Replacements in a minibinder against a WYL domain protein

The starting design was a 79-residue helical minibinder, and its target was a WYL domain-containing protein from Bacillota.

Target sequence: MLRVSNQKDNNDDIKIKRLYADDVGICGKVIIIQNAMNKNVNVKIRYNSKQEILNKEIPPVKIVKFIDKNLFYLISIENGELAYYRINRIIDIKLTKTKSIVSDEDLKLLDIFDYGYHICNRH

Starting design: LSFMKQVKEMAKQLSPSDRVVMNLMLKELFKAMAKVFAAAAAEEGGGYDPAELKEDMRQMMKDFLKELKDFMERVKANQ

Backbone model:
């Protein structure tokens, strides 16, 4: 599972090398996220969005994988709303000692991912 | 006050039978939000803008709160 390559889109050796490095980096990032969730602590991320590079401290609440797409998302709940981070766009991630604080009410938003089985209709 | 806390506060004003209706409305919202997330994740090239997805989800939640308020007013009017 964790040795998944993202894609091969052209003949550029530099792009191919970057894609393979991203796959290795994804495995390490998933391990850090899993540790943070097990310890119920925030992570600090540097994230490459389309618009800018974001520096955020967030509570990790779930990892979502689309099997057919090899897409991994880190799910967070921030200010009572879901936040979505594609793991291959996370530049850096590290554990913090800050306890994750997400209310039981807000955690019900994760029920959306119970319907993910039906959303794709590909399981 | 977060979306789920607002829903919880509004639910306190409803009878148990009306809460069943509200929970069905919420389930339909979650199904719709799940479809939006899946469509965004399925885009070729993986270039979907997380900010656009977040705004779409926020709008769906705002619309739901309006629908729930309208439902509560109709229930009150029938008493």

The binder's first helix set Met4 against the target's helical stretch from Glu105 to Leu109. Its second helix laid Phe30 on the target's Leu109, Ile112 and Tyr115, and Phe37 among the target's Phe66, Tyr73, Tyr84 and Phe113. A glycine-rich loop then passed target Lys50, and the third helix reached target Tyr84 and Glu81. All structures and binding changes here were computed, and none was checked by measurement.

Each mutant was built on the best design so far and compared with it. Replacements were kept only where stated.

K27E, in the second helix, left predicted binding about the same. Glutamate rested on target Tyr115 as lysine had, suggesting that this contact did not depend on charge. A salt bridge also appeared between binder Lys54 and target Glu81, with no net benefit.

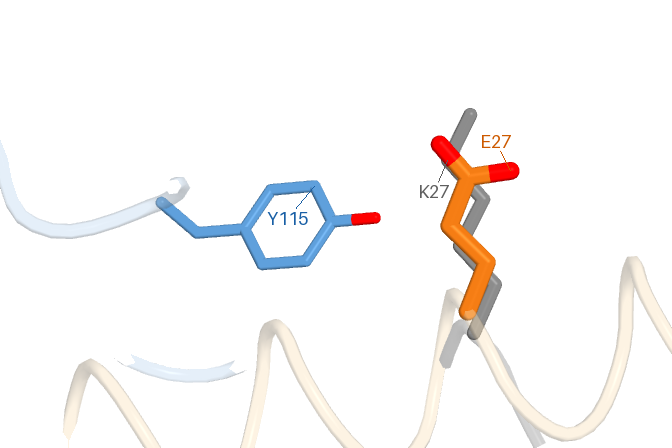
K27E beside target Tyr115, with the old side chain gray, the new one orange and target residues blue, as in all close-ups. Throughout, dashed lines are the polar contacts of just the one model drawn; the description keeps to bonds found in a majority of the models.

A41W came out behind in the prediction. Near the end of the second helix, tryptophan lay against the same target rings as alanine, Phe66 and Tyr73. It gained no partners for its bulk and may have crowded a close approach.

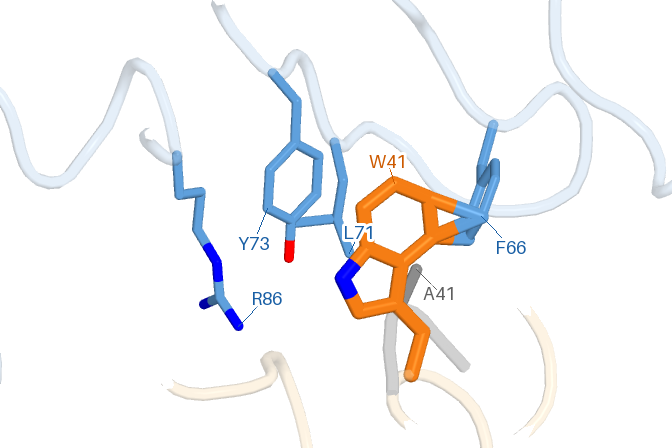
A41W with target Phe66, Leu71, Tyr73 and Arg86.

The mutant combining K27P, F37L and A42K ranked lower. Pro27 only grazed target Tyr115, and proline tends to disrupt a helix. Leu37 kept target Tyr84 and Phe113 but lost Phe66 and Tyr73, while Lys42 gave up alanine's faint contact with target Lys69. Any of these could have contributed.

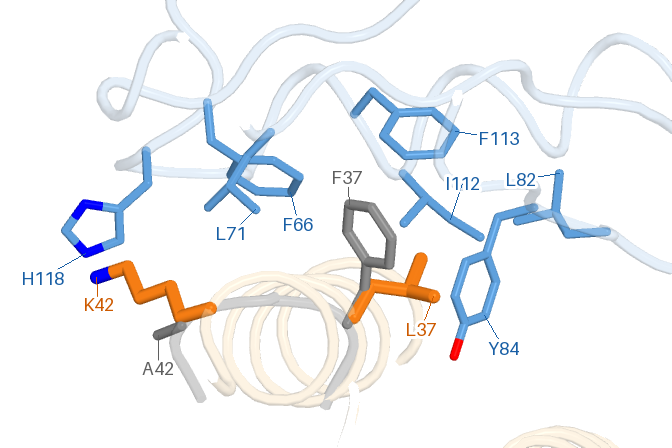
F37L and A42K with target residues including Phe66, Tyr84 and Phe113.

F37E was predicted to be very harmful. Phenylalanine had nestled in the target's aromatic cluster, whereas the glutamate mutant could not be placed on the target with confidence. Burying a carboxylate among those rings would probably cost its hydration and return little packing.

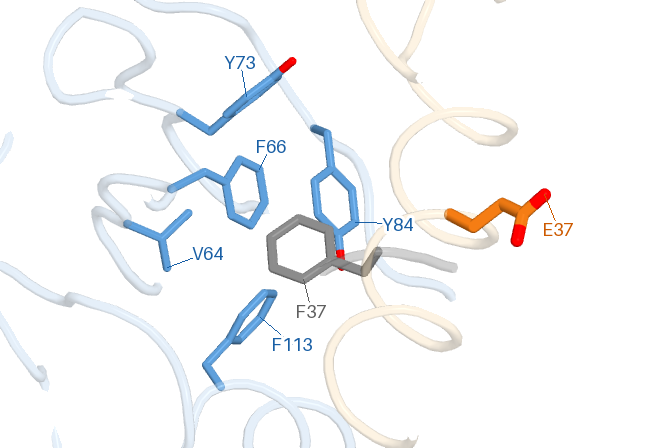
F37E with target Val64, Phe66, Tyr73, Tyr84 and Phe113.

With F3K, in the first helix, predicted binding was weaker. Phenylalanine had only brushed target Gly80 and Leu109, and lysine made no lasting contact. So small a loss hardly explained the result, though the ring may also have supported the binder's own fold.

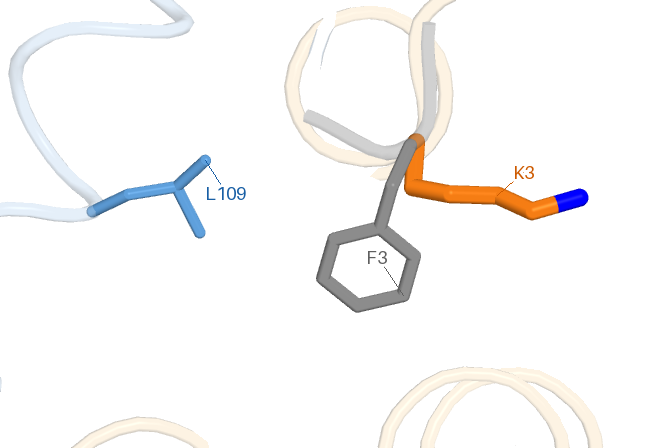
F3K near target Leu109.

G47D ranked higher and became the best design so far. In the loop after the second helix, glycine had made a backbone hydrogen bond to target Lys50, which aspartate only skimmed. The contacts did not explain the gain, although a negative charge might suit a region bearing the target's Lys50, Arg86 and Arg89.

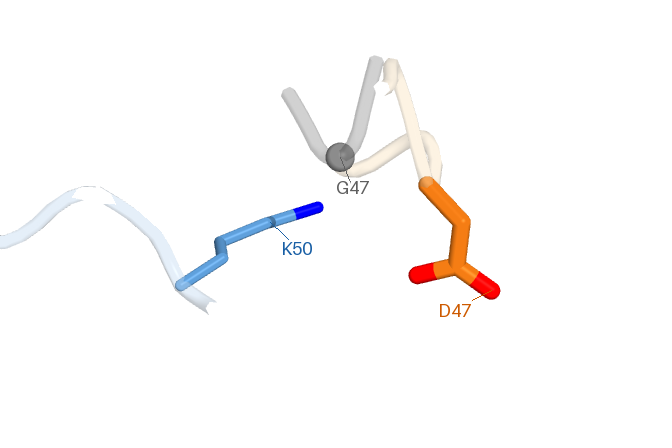
G47D near target Lys50, with the old binder laid onto the new pose.

The predicted effect of A41Q was negative. Glutamine still lay on target Phe66 and Tyr73, but alanine's backbone hydrogen bonds to target Tyr73 and Arg86 gave way to one with Lys69. Binder Gly46 lost its bond to target Lys50, and new contacts, including a salt bridge from binder Asp47 to target Arg89, did not compensate. As with tryptophan, the larger side chain seemed to fit less well.

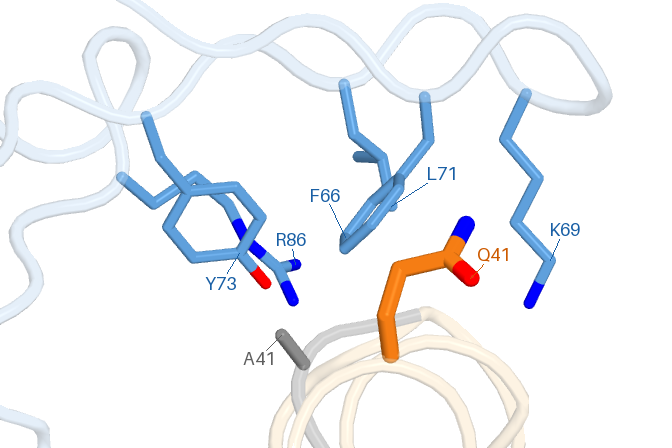
A41Q with target Phe66, Lys69, Leu71, Tyr73 and Arg86.

G46D came out ahead in the prediction and was carried forward alongside G47D. Aspartate preserved the backbone hydrogen bond to target Lys50. Binder Gly45 gained a backbone bond to target Arg86, while binder Phe37 lost touch with target Tyr73. Asp46 formed no salt bridge, so the benefit may have come from loop shape or general attraction to the basic surface.

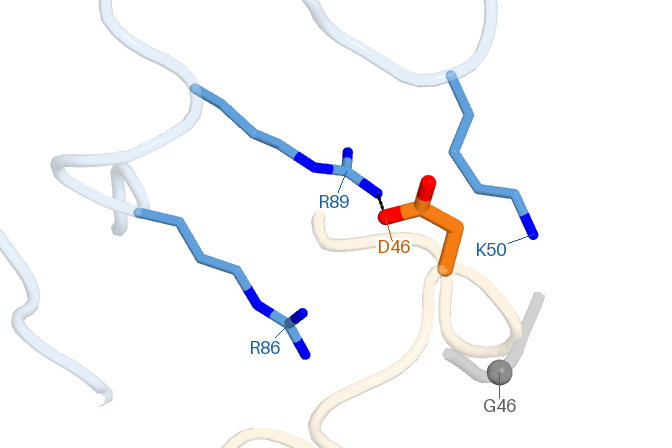
G46D with target Lys50, Arg86 and Arg89.

Together, K5Q, E44Y and R58N ranked far lower. Gln5, in the first helix, stayed at the fringe of the interface. In the loop, Tyr44 lost glutamate's packing on target Lys69, and in the third helix Asn58 reduced a salt bridge with target Glu81 to a hydrogen bond. Binder Ala41 also lost its bond to target Tyr73, though some packing appeared elsewhere. Removing charges that complemented the target was a plausible cause, but this mutant could not separate the effects.

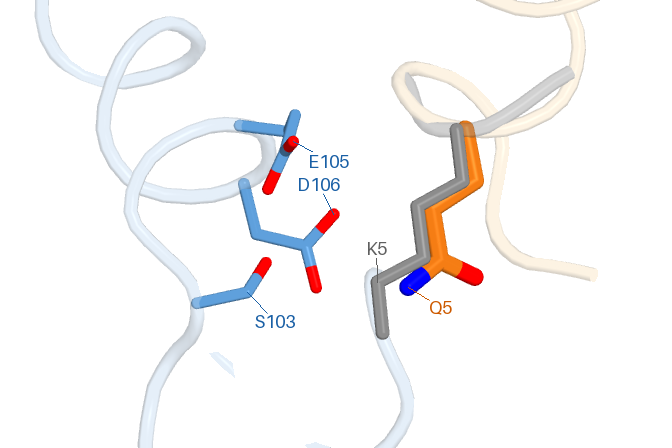
K5Q with target Ser103, Glu105 and Asp106.

Predicted binding was much weaker with M4K. Methionine had packed along target Glu105, Asp106, Lys108 and Leu109, and with lysine no reliable bound arrangement emerged. Despite the acidic neighbors, this site appeared to need a nonpolar side chain, perhaps to cover Leu109 without bringing a like charge near Lys108.

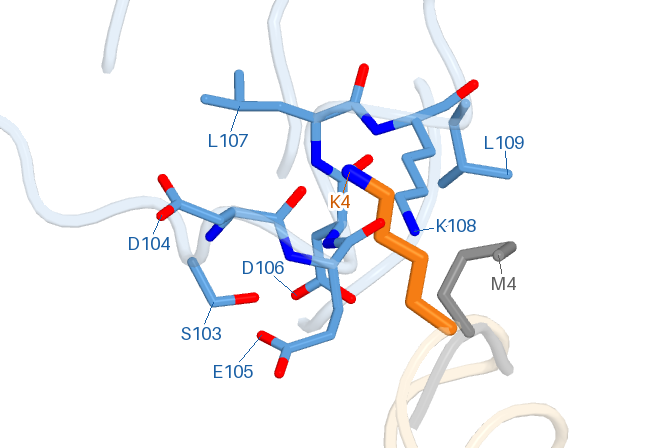
M4K with target Ser103 through Leu109, the mutant laid onto the earlier design's pose.

S2H was predicted to be harmless, though no improvement. Near the binder's N-terminus, serine had touched target Gly80 and hydrogen-bonded to Asp106, while histidine leaned on Asn79. Binder Leu1 picked up target Glu81, and binder Lys8 stopped packing on target Glu105. These exchanges apparently balanced.

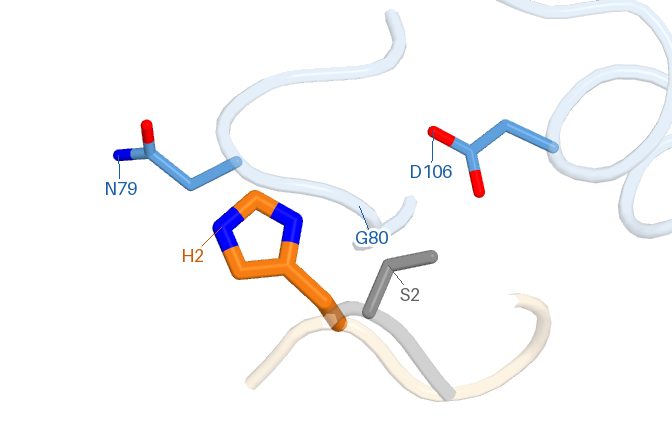
S2H with target Asn79, Gly80 and Asp106.

A34S made no appreciable difference to the ranking. In the second helix, alanine had rested on target Tyr115, whereas serine packed on target Ile112 and hydrogen-bonded to its backbone. The new bond may merely have repaid the cost of taking a hydroxyl out of water.

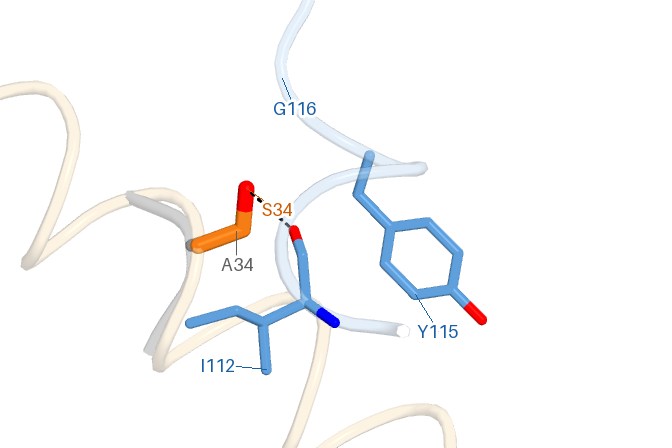
A34S with target Ile112, Tyr115 and Gly116.

K35R came out level in the prediction. Both side chains made only glancing contact with target Tyr117, as expected of a like-for-like exchange at the edge of the interface. Binder Phe37 regained target Tyr73 without evident benefit.

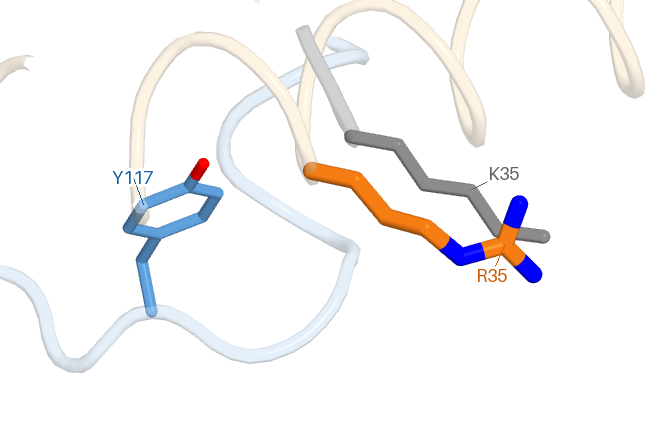
K35R near target Tyr117.

The predicted effect of A40S was neutral. Neither side chain at this second-helix position held a contact with the target, which probably explained the tolerance. Binder Phe37 again reached target Tyr73.

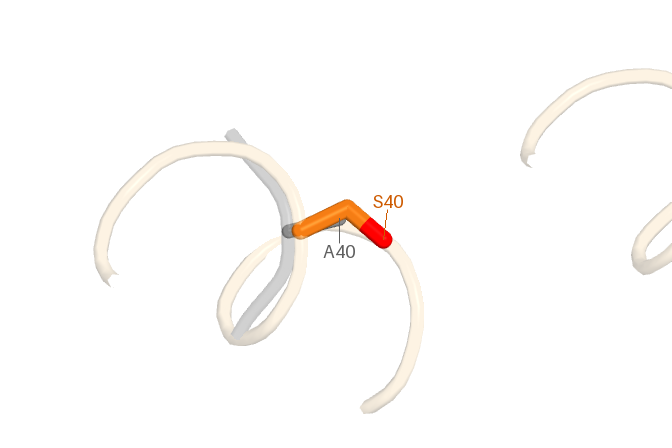
A40S, with no target residue close enough to be drawn.

E44F was predicted to be harmful. Glutamate had lain against target Lys69, but phenylalanine found no stable partner, and the return of binder Phe37 to target Tyr73 did not make up for it. This echoed the tyrosine tried earlier and suggested that an acid suited the lysine's surroundings better than a ring.

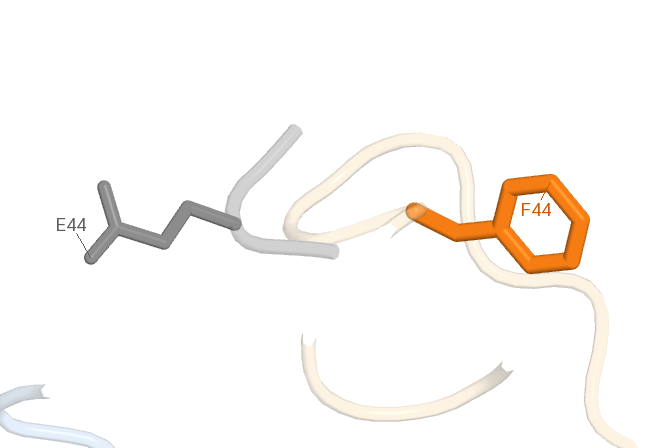
E44F, with the old binder laid onto the new pose and no target residue close enough to be drawn.

With D47G, P50E and K54R together, predicted binding was stronger, and all three were kept. Restoring Gly47 gave up the backbone bond that Asp47 had by then formed with target Lys50. In the third helix, Pro50 had scarcely reached the target, whereas Glu50 packed on target Tyr47 and Ser49 and formed a salt bridge with Arg89. Lys54 had also been marginal, but Arg54 packed on target Ala83 and paired with Glu78 and Glu81, despite the like charge of target Lys56 nearby. Binder Tyr48 gained packing on target Arg89 and a hydrogen bond to the Tyr84 backbone, and binder Phe37 recovered target Tyr73. The new charge pairs offered a likely explanation, but no single replacement could be credited.

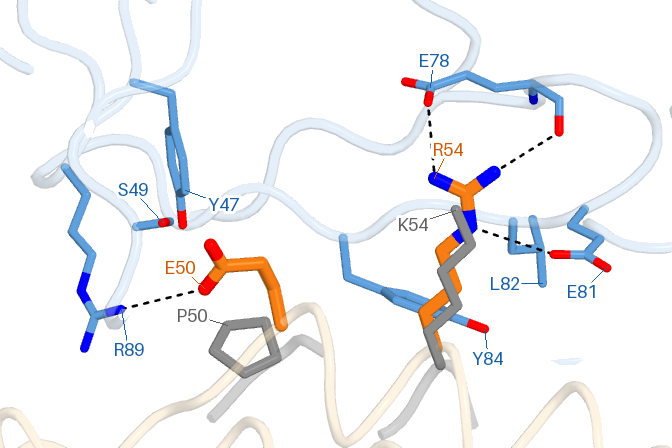
K54R and P50E with target residues including Tyr47, Ser49, Glu78, Glu81 and Arg89.

That mutant was the best design overall. It had a confidently modelled interface and ranked far higher than the start, from which it differed by G46D, P50E and K54R.

Final design: LSFMKQVKEMAKQLSPSDRVVMNLMLKELFKAMAKVFAAAAAEEGDGYDEAELREDMRQMMKDFLKELKDFMERVKANQ

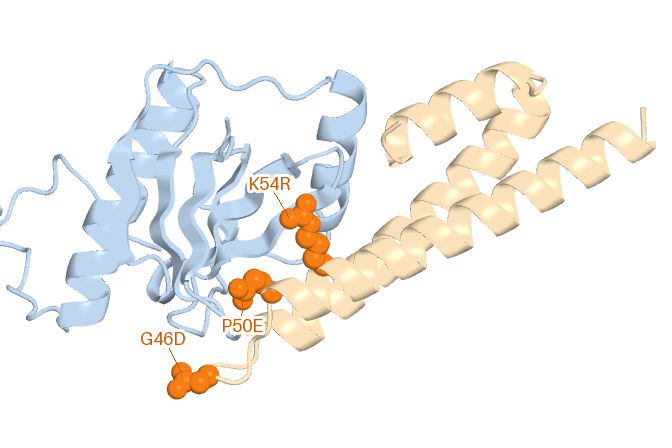
The final complex, with the target pale blue, the binder pale orange and side chains that differ from the start as orange spheres.

For this target, the predictions favored nonpolar anchors: binder Met4 against target Leu109 and its neighbors, and binder Phe37 among target Val64, Phe66, Tyr73, Tyr84 and Phe113. Binder Phe30 also packed broadly around target Ile112 and Tyr115, but was never varied. At binder position 41, alanine was preferred against the target's rings.

Around these anchors, the predictions favored complementary charge. Binder Glu44 lay by target Lys69, and Asp46 sat in a loop whose backbone bonded to target Arg86 and Arg89. Binder Glu50 paired with target Arg89, while binder Arg54 and Arg58 met the acidic patch around target Glu81, though these three were tested only in combinations. Binder positions 2, 27, 34, 35 and 40 tolerated the replacements tried. The changes to avoid, by prediction, were above all a charge at position 4 or 37, followed by a larger side chain at 41, an aromatic ring at 44 and lysine in place of Phe3.